The target is the biotin carboxyl carrier protein subunit of acetyl-CoA carboxylase from a Deltaproteobacteria bacterium, perhaps only one domain of it. Proteins of this family carry biotin on a lysine and shuttle it between the enzyme's active sites.

Target sequence: MGADRHAWRGRNQAQRDRRRAADGRRRLSIEVEAQITGKVWKIETSPGDAVEEDDVLLIIESMKMEIPVEAPEAGRVSELRVAEGQSVEEGDVLVVLET

The site joins strands and loops. It is rich in acids: E52, E53, D54 and D55 lie together in one loop, and E33, E44, E66, E70, E73 and E90 are spread around it. Between them are oily residues, among them I36, V56, I59, M63, M65, I67, P68 and P72. The binder is an antibody Fv, a heavy-chain and a light-chain variable domain, each numbered sequentially from its first residue.

Starting antibody, heavy chain then light chain: VH: QVQLVQSGAEVKKPGSSVKVSCKASGGTSKVKGISWVRQAPGQGLEWMGWIYLKIGITNYAQKFQGRVIITADESSNTAYMELNSLKSEDTAVYYCAKLPSIEHLLSSSSGGNPGPIWGQGTMVTVSS VL: DIVLTQTPLSLPVSLGDQASISCRSSQSVVFGSGNELLHWYLQKPGQSPKLLIYKVSDRASGVPDRFSGSGSGTDFTLKISRVEAEDLGVYFCSQLDYVIRHTFGAGTKLELK

Predicted starting complex, target first:
């Protein structure tokens, strides 16, 4: 539920690192993390896929909602760190994109 | 640039239903997710729900759960919002919009976020 | 559900004034380690809302630095250091909830005295 949002400490550090690197072409990859605790319901991408900004990478089921995890920018899927049916916690790295 | 174009104004009787369309066109990328937001005359904004067009998954605001149906036709890049059992308090301008996702909001630096894209709005009037 | 309460609901000003608008959230909402997705929009007459401030204090593209946002927890503030005619309209705070849902405040109308 929304009350657990405060537990996302590791993600805040990763966000600060991405902010510092975002001023130029220094980022080599983006770790896309779970924004909510739940279960991976469906994976919509495979390693090697090119994705556009806002493409759904995978869907998490949480609180009986289907919540898409979207690409924050265009890139290529280099790694899937989760499988369908897997439980994930807020903060877990789900997908790595190369930009 | 992407544009969201909505269907025209409607006048409805209480108890009936309305279905508003929102077609995304232009730009170099397809619009992937669409929210519906309404605004009664002189009032604030109310988020009604959201759809991801390609796979049709939806999320509805609690207030509208059970009365709103949001659908899409990916081939025509069009989203639809149907509101049932209309009452006079449903008189409002209904907007479709591409609102910022959490992923965008968390990744954006100051000055880099252009903000949402809104349709022109559809006035729905419910009167006897 | 989250409720956002804005004060004042109407704010009459003269051009050049400093303006301050408050938004109080019924719940603290934090994503990741410290990210609060509290936003401010401006809706001018006859127009759709435009994003001004996101994540409490970050300016959207093209927004001048006379607009500033601050706050934390449940209390947030938008300030305009010197009101210009183009700033008149209705200001809404908004909060992202449950990753995908949005809530809006009732609005604050900034208008000339």
């Amino acid at each position: 539920m929304g009350a657990d949002r405060h537990a996302w400490r590791g993600r805040n550090q990763a966000q600060r690192d991405r902010r510092r690197a975002a001023d130029g072409r220094r980022r080599l990859s983006i770790e896309v993390e779970a924004q909510i605790t739940g279960k991976v319901w469906k994976i919509e991408t495979s390693p090697g896929d090119a994705v556009e900004e806002d493409d759904v990478l995978l869907i998490i089921e949480s609180m009986k909602m289907e919540i898409p995890v979207e690409a924050p920018e265009a890139g290529r899927v280099s790694e899937l760190r989760v499988a369908e049916g897997q439980s994930v916690e807020e903060g877990d790295v789900l997908v790595v994109l190369e930009t | 640039q992407v544009q969201l174009v909505q269907s025209g104004a409607e006048v409805k009787k209480p108890g009936s239903s309305v279905k508003v369309s929102c077609k995304a066109s232009g730009g170099t990328s397809k619009v992937k997710g669409i929210s519906w937001v309404r605004q009664a005359p002189g009032q604030g904004l109310e988020w009604m729900g959201w759809i991801y067009l390609k796979i049709g998954i939806t999320n509805y605001a609690q207030k509208f759960q059970g009365r709103v149906i949001i659908t899409a036709d990916e081939s025509s890049n069009t989203a639809y919002m149907e509101l049932n059992s209309l009452k006079s308090e449903d008189t409002a301008v209904y907007y479709c919009a591409k609102l910022p996702s959490i992923e965008h909001l968390l990744s954006s630096s100051s000055g880099g976020n252009p903000g949402p894209i809104w349709g022109q709005g559809t006035m729905v009037t419910v009167s006897s | 559900d989250i409720v956002l309460t804005q004060t004042p609901l109407s704010l009459p000003v003269s051009l050049g004034d400093q303006a301050s608008i408050s938004c109080r959230s019924s719940q603290s909402v934090v994503f990741g380690s410290g990210n609060e997705l509290l936003h401010w929009y401006l809706q001018k007459p006859g127009q759709s809302p435009k994003l001004l401030i996101y994540k409490v204090s970050d300016r959207a593209s093209g927004v001048p630095d006379r607009f500033s946002g601050s706050g934390s927890g449940t209390d947030f503030t938008l300030k305009i250091s010197r009101v210009e005619a183009e700033d008149l309209g209705v200001y809404f705070c908004s909060q992202l909830d449950y990753v995908i849902r949005h809530t809006f405040g009732a609005g604050t109308k900034l208008e000339l005295k």

Structures and binding effects here are all computed, not measured, and any of them may be mistaken. Each design changes the template, which is the best design so far, and replaces it only if predicted to bind better.

Problem: How is the predicted thermodynamic favourability of binding affected by light-chain Y98→L?

Solution: It is essentially unaffected, so the template stays. Y98 is in CDR-L3, where it packs against target M63. In the modelled variant the pose shifts, and L98 packs against both M63 and M65, while light-chain F31 gains contact with target Q35. A likely reason for the tie is that methionines accept an aromatic or an aliphatic neighbour about equally well.

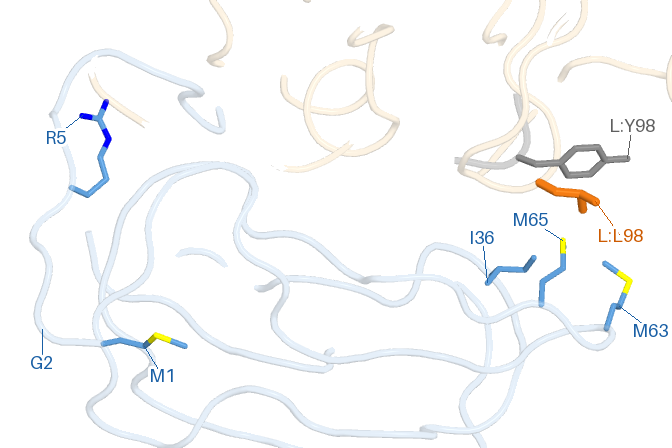
Light-chain Y98→L, with the old side chain in gray, the new one in orange and target residues, including M63 and M65, in blue. Here and below, any dashes link polar atoms that lie close in one sampled model; some don't hold up in repeat predictions, and the text doesn't count them.

Problem: I'm sorry to bother you, but could you say whether light-chain G32→S is predicted to be a favourable change for binding the target?

Solution: Yes, favourable, and S32 is carried into the template. G32, in CDR-L1, has no side chain and only grazes target W8, R9 and E90. S32 hydrogen-bonds to E33 and packs against E90. The pose shifts too: light-chain F31 gains Q35 and light-chain Y98 moves from M63 to I36, while heavy-chain N59 loses its hydrogen bond to the backbone of E66 and light-chain V99 loses Q35. The gain may come from placing a small polar group among acids, though the wider shift could also contribute.

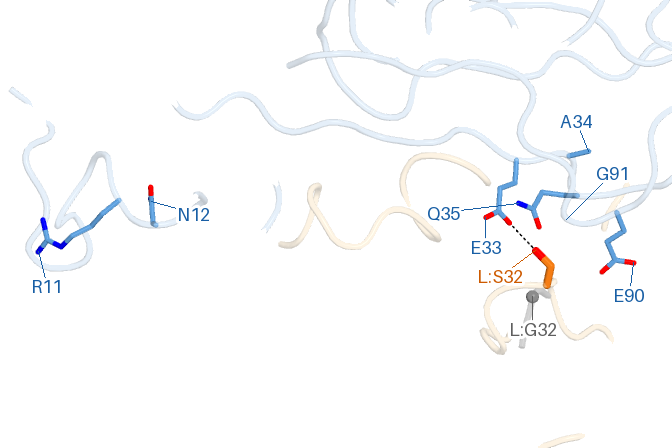
Light-chain G32→S, drawn with target residues that include E33, Q35 and E90.

Problem: Is the heavy-chain K32→H variant predicted to be worse at binding the target than the template?

Solution: Yes, it is far worse, and K32 stays. This CDR-H1 lysine forms salt bridges with target E52 and D55, hydrogen-bonds to the backbone of E53 and packs against D54. H32 keeps only D54, through a hydrogen bond and packing. Heavy-chain K54 picks up a salt bridge with D55, but in the shifted pose heavy-chain E103 loses its packing on V69 and its hydrogen bond to the backbone of E70, along with its closeness to E70's like charge. The probable reason is charge: histidine is mostly neutral at physiological pH, so it answers this acidic loop less strongly than lysine.

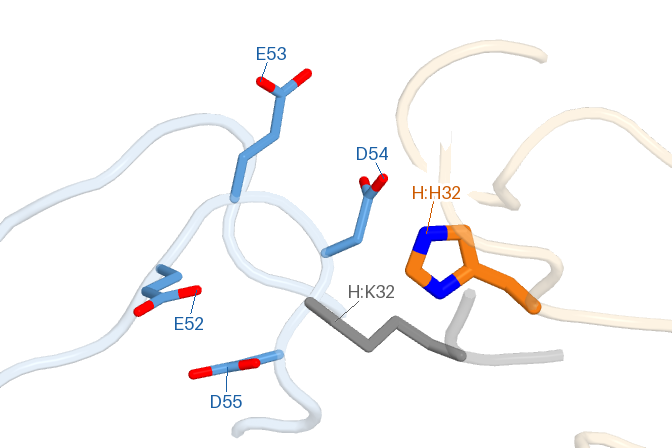
Heavy-chain K32→H beside target E52, E53, D54 and D55.

Problem: How is the predicted thermodynamic favourability of binding affected by heavy-chain I57→L + K98→S?

Solution: It goes down, by a large margin, and the template is kept. In CDR-H2, I57 packs against target I59 and E66, and L57 does the same while adding P68. In CDR-H3, K98 has a salt bridge with D54, and S98 has no lasting contact. The pose shifts, and heavy-chain K32 loses its salt bridges with E52 and D55 and its hydrogen bond to the backbone of E53. New contacts from heavy-chain I102 to P68 and E70, and from light-chain R101 to M65, do not make up for this. Lost positive charge opposite acids is a plausible cause, but this design alone cannot divide the blame between the two mutations.

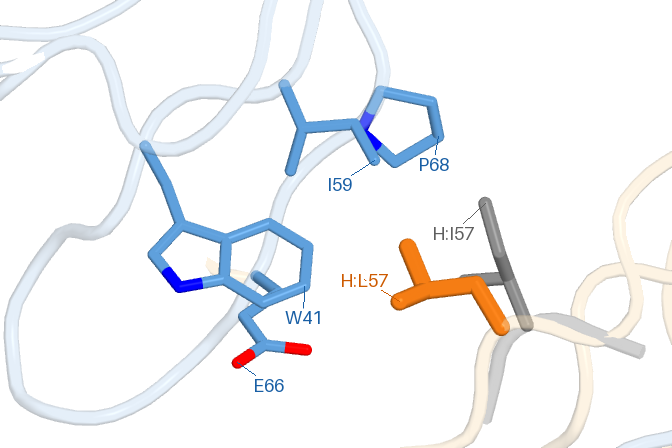
Heavy-chain I57→L, with the old binder laid onto the new pose, near target W41, I59, E66 and P68.

Problem: I'm sorry to bother you, but could you say whether light-chain I100→F is predicted to be a favourable change for binding the target?

Solution: No, it is strongly unfavourable, and I100 stays. Both the CDR-L3 isoleucine and its replacement pack against target I67, so the local contact looks preserved. The damage appears elsewhere as the pose shifts: heavy-chain K98 loses its salt bridge with D54, and heavy-chain E103 loses V69 and the backbone of E70. Light-chain S32 gains a hydrogen bond to E90, and light-chain V99 and R101 gain M63 and M65 respectively. Perhaps the bulkier phenylalanine does not fit without moving the antibody.

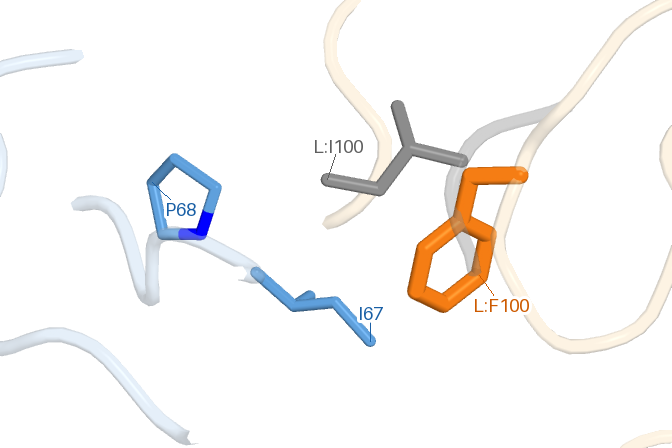
Light-chain I100→F with target I67 and P68.

Problem: Is the heavy-chain I55→V + S110→A variant predicted to be worse at binding the target than the template?

Solution: No, it is better, and both mutations enter the template. In CDR-H2, I55 packs against target V56 and I59, while V55 packs against E44 and I59. In CDR-H3, S110 has no lasting contact, while A110 makes a hydrogen bond to E73 through its backbone. Valine keeps the oily character of position 55 in a smaller form, which may help, but the two mutations came together and neither can be given the credit.

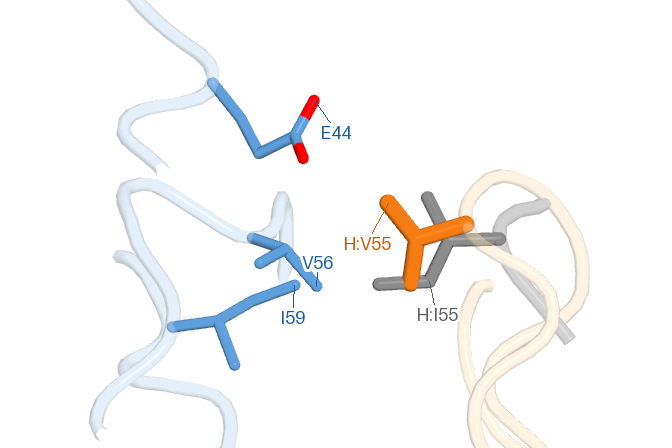
Heavy-chain I55→V near target E44, V56 and I59.

Problem: How is the predicted thermodynamic favourability of binding affected by heavy-chain H104→L?

Solution: It goes down, and H104 stays in the template. This CDR-H3 histidine hydrogen-bonds to target E53. L104 still packs against E53, but heavy-chain V55 loses its contact with I59. The likely reason is polarity: leucine's side chain cannot hydrogen-bond to an acid.

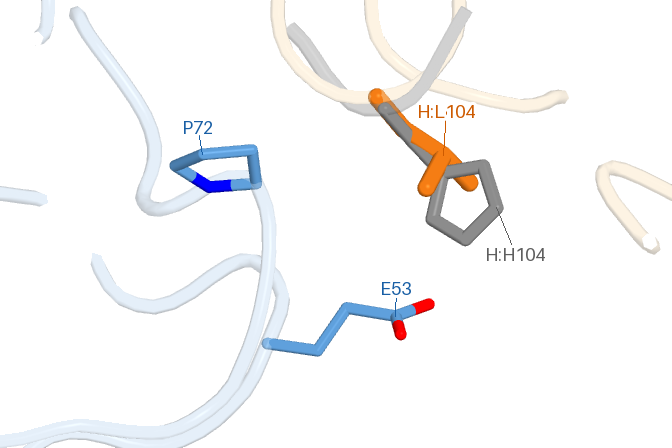
Heavy-chain H104→L with target E53 and P72.

Problem: I'm sorry to bother you, but could you say whether heavy-chain I57→L, now on its own, is predicted to be a favourable change for binding the target?

Solution: Neutral, neither favourable nor harmful, so the template does not change. I57 and L57 both pack against target I59, E66 and P68, and the one listed loss is heavy-chain V55's contact with I59. The two side chains are alike in size and oiliness, which probably explains the tie. It also hints that K98→S did most of the harm in the earlier pair, although the template has changed since then.

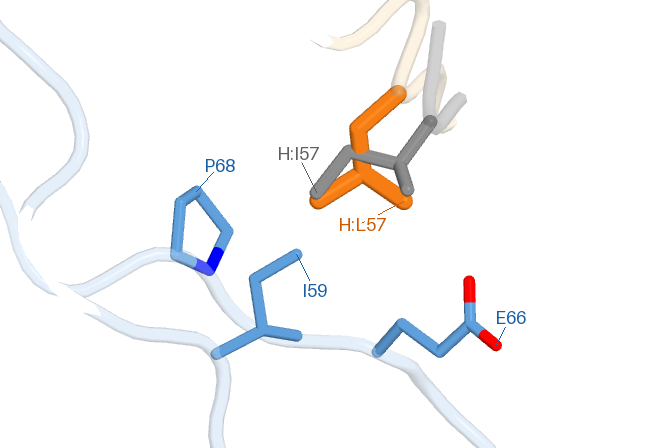
Heavy-chain I57→L with target I59, E66 and P68.

Problem: Is the heavy-chain A110→R variant predicted to be worse at binding the target than the template?

Solution: No, it is equivalent, and A110 stays. In CDR-H3, A110 makes a backbone hydrogen bond to target E73. R110 has no lasting contact with the target, so its positive charge finds no acid to pair with. Why losing the hydrogen bond costs nothing is not clear from the contacts.

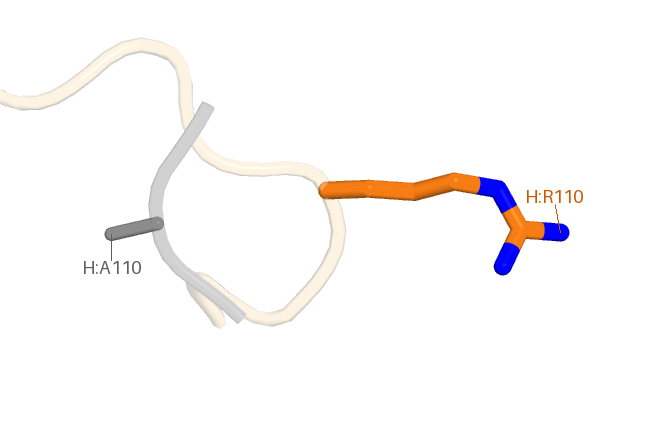
Heavy-chain A110→R, with the old binder laid onto the new pose and no target residue close enough to be drawn.

Problem: How is the predicted thermodynamic favourability of binding affected by heavy-chain I57→F?

Solution: It goes down, and by a lot, so I57 remains. The CDR-H2 isoleucine packs against target I59, E66 and P68. F57 keeps I59 and E66 but exchanges P68 for W41, and heavy-chain V55 loses I59. Phenylalanine is oily as well, so its greater bulk is the more likely difficulty.

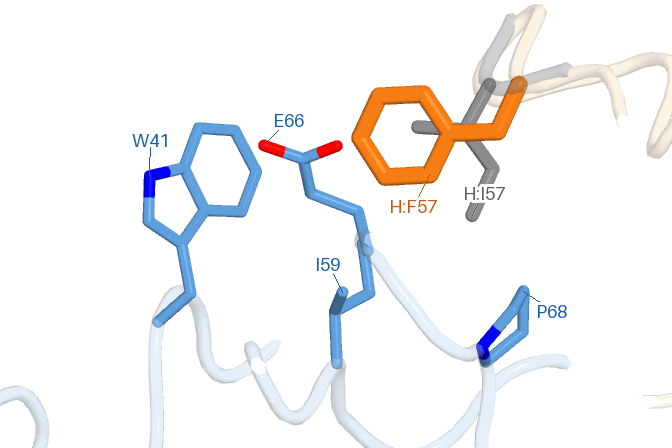
Heavy-chain I57→F with target W41, I59, E66 and P68.

Problem: I'm sorry to bother you, but could you say whether heavy-chain I57→R is predicted to be a favourable change for binding the target?

Solution: No, it is very unfavourable, and the template is unchanged. R57 forms salt bridges with target E44 and E66 and still packs against I59, but P68 is lost. Heavy-chain V55 also loses I59, and light-chain I100 loses I67. It seems that two new salt bridges do not repay the cost of putting a long, charged side chain where a compact, oily one belongs.

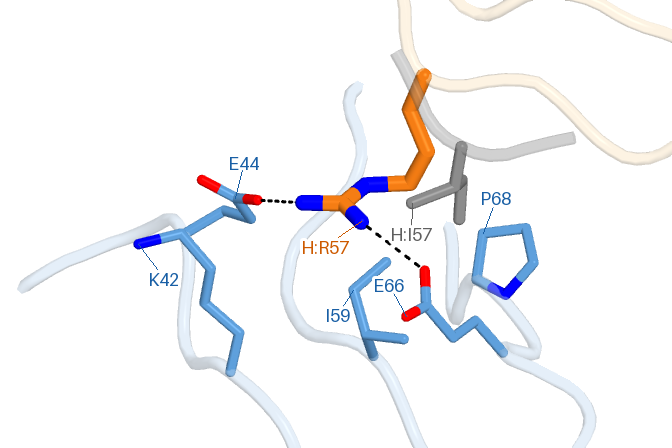
Heavy-chain I57→R with target K42, E44, I59, E66 and P68.

Problem: Is the heavy-chain K32→P + V55→T variant predicted to be worse at binding the target than the template?

Solution: Yes, it is far worse, and neither mutation is kept. K32 holds target E52 and D55 by salt bridges and also reaches E53 and D54, whereas P32 only packs against D54. V55 packs against E44 and I59, whereas T55 just brushes E44. The pose shifts, and heavy-chain Y52 loses P68 and E70. Heavy-chain I102 gains packing on Q35, and heavy-chain H104 gains contacts with E53 and D54. Proline carries no charge to offer the acids, which agrees with the K32→H result, but the share owed to V55→T is unknown.

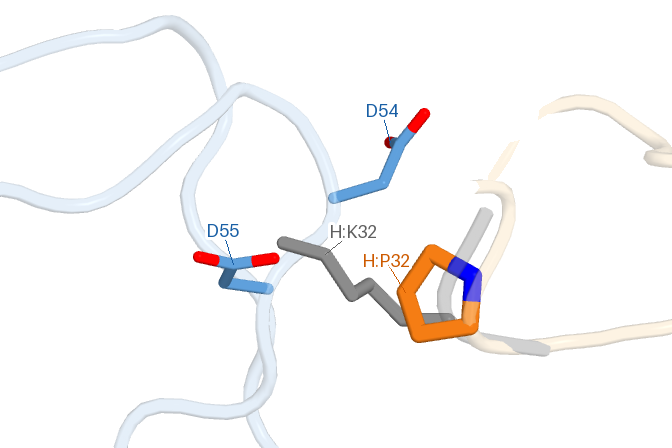
Heavy-chain K32→P, with the old binder laid onto the new pose, near target D54 and D55.

Problem: How is the predicted thermodynamic favourability of binding affected by heavy-chain E103→G?

Solution: It goes up, and G103 joins the template. In CDR-H3, E103 packs against target V69, E70 and P72 and hydrogen-bonds to the backbone of E70, but its negative charge sits close to that of E70. G103 gives up the packing and makes a backbone hydrogen bond to E70. Around it, heavy-chain V55 gains V56, S101 gains a hydrogen bond to D54 and I102 gains Q35, while L106 loses Q35. Relief from repulsion between like charges is the likeliest reason.

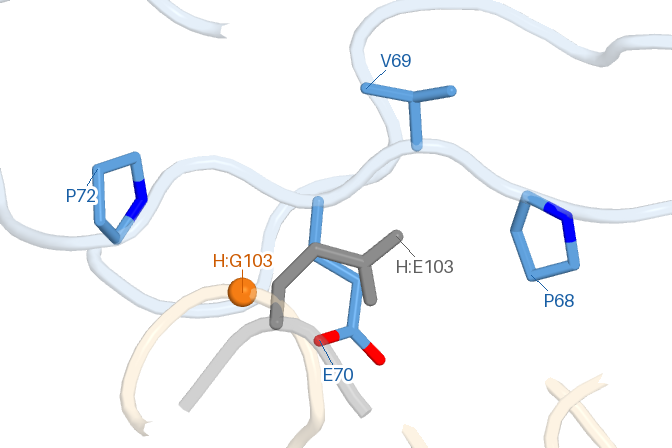
Heavy-chain E103→G with target P68, V69, E70 and P72.

Problem: I'm sorry to bother you, but could you say whether heavy-chain K98→H is predicted to be a favourable change for binding the target?

Solution: No, it is markedly unfavourable, and K98 stays. The CDR-H3 lysine forms a salt bridge with target D54, and H98 has no lasting contact with the target. Heavy-chain S109 also loses its hydrogen bond to E73, while heavy-chain N59 gains packing on M65. Histidine is shorter than lysine and mostly uncharged, so it is probably a poor partner for this aspartate.

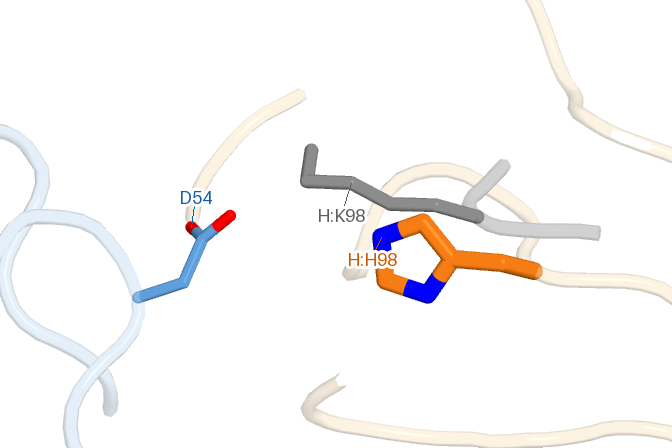
Heavy-chain K98→H with target D54.

Problem: Is the light-chain V30→R variant predicted to be worse at binding the target than the template?

Solution: No, it is equivalent, and V30 is retained. Both the CDR-L1 valine and the arginine make only marginal contact with target E90. The position seems to lie at the rim of the interface, where even a new positive charge has little effect.

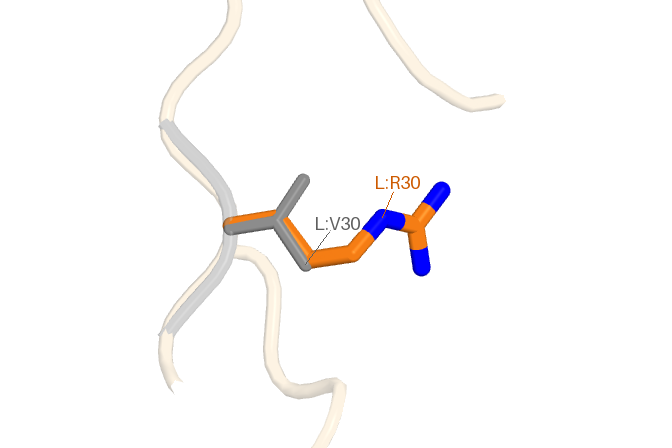
Light-chain V30→R, with no target residue close enough to be drawn.

Problem: How is the predicted thermodynamic favourability of binding affected by heavy-chain H104→L + S109→H?

Solution: It is about the same, so the template stands. H104 and S109, both in CDR-H3, hydrogen-bond to target E53 and E73 respectively. L104 merely skims E53 and P72, and H109 packs against I30. Two hydrogen bonds vanish without a net penalty, which the contacts do not explain. H104→L alone was unfavourable on an earlier template, so S109→H may compensate, or the changed template may matter.

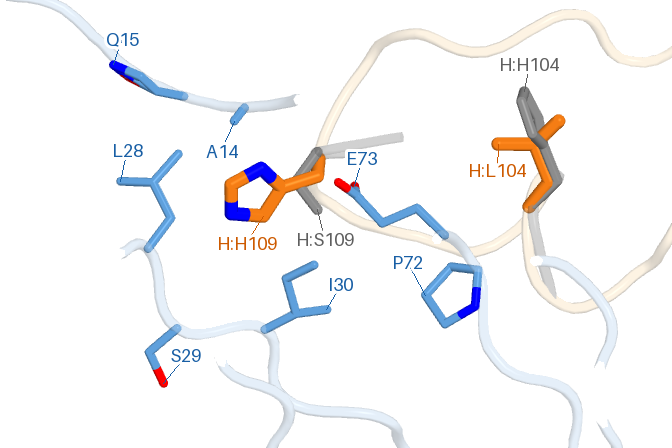
Heavy-chain H104→L + S109→H with target residues that include I30, P72 and E73.

Problem: I'm sorry to bother you, but could you say whether heavy-chain I102→R is predicted to be a favourable change for binding the target?

Solution: No, unfavourable, and I102 stays. In CDR-H3, I102 packs against target Q35 and makes a backbone hydrogen bond to E70. R102 still packs against Q35 but hydrogen-bonds to the backbone of P68 instead. Heavy-chain H104 gains packing on E53, and light-chain S32 gains a hydrogen bond to E33 but loses its packing on E90. A probable reason is that the arginine gives up an oily side chain without finding an acid to form a salt bridge with.

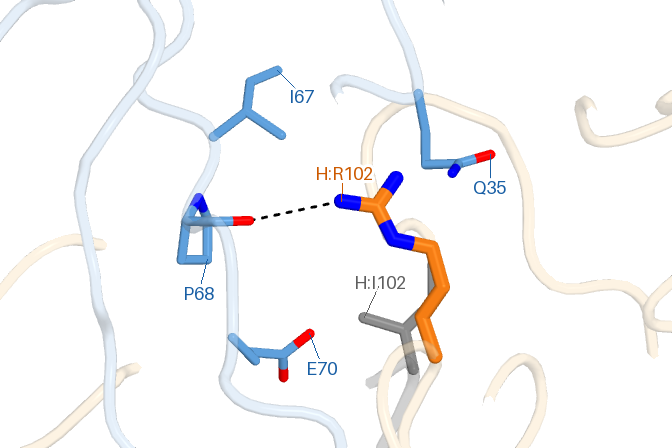
Heavy-chain I102→R with target Q35, I67, P68 and E70.

The best design overall is therefore the template that gained E103→G. It carries light-chain G32→S and heavy-chain I55→V, S110→A and E103→G, and is predicted to bind far better than the starting antibody.

Final antibody, heavy chain then light chain: VH: QVQLVQSGAEVKKPGSSVKVSCKASGGTSKVKGISWVRQAPGQGLEWMGWIYLKVGITNYAQKFQGRVIITADESSNTAYMELNSLKSEDTAVYYCAKLPSIGHLLSSSAGGNPGPIWGQGTMVTVSS VL: DIVLTQTPLSLPVSLGDQASISCRSSQSVVFSSGNELLHWYLQKPGQSPKLLIYKVSDRASGVPDRFSGSGSGTDFTLKISRVEAEDLGVYFCSQLDYVIRHTFGAGTKLELK

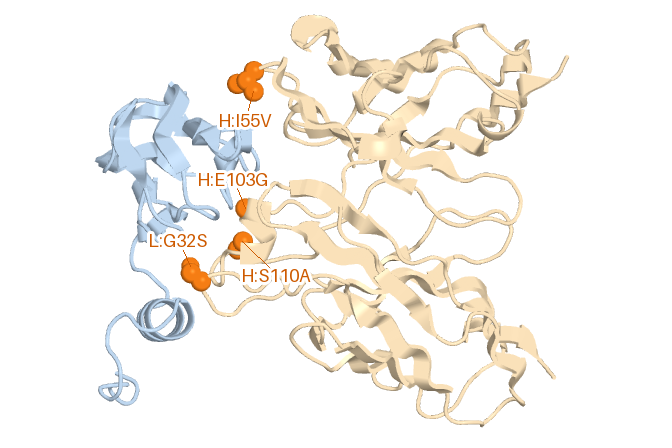
The whole final complex, with the target in pale blue, the binder in pale orange and the side chains that differ from the start as orange spheres.

What, then, does this target want from a binder? Above all, the predictions favour positive charge facing the acidic loop. Heavy-chain K32 serves E52 and D55, and heavy-chain K98 serves D54. Histidine is predicted to be far worse at either position, and the paired designs that put proline at 32 or serine at 98 fare just as badly.

Next, they favour a compact, oily side chain at heavy-chain 57, against I59, E66 and P68. Isoleucine and leucine are interchangeable there, but phenylalanine and arginine are best avoided. Light-chain I100, against I67, should likewise not grow into phenylalanine, and heavy-chain I102 should not become arginine. Valine at heavy-chain 55 belongs to an improved design, though its own share is unproven.

Near E70, the predictions favour avoiding a negative charge: glycine at heavy-chain 103 is preferred to glutamate. Near E33 and E90, a small polar serine at light-chain 32 is preferred to glycine. Histidine at heavy-chain 104, facing E53, is favoured over leucine when changed alone, but less clearly once S109→H is added. Light-chain 30 and 98 and heavy-chain 110 tolerate the single substitutions tried, so they are less promising places to seek large gains.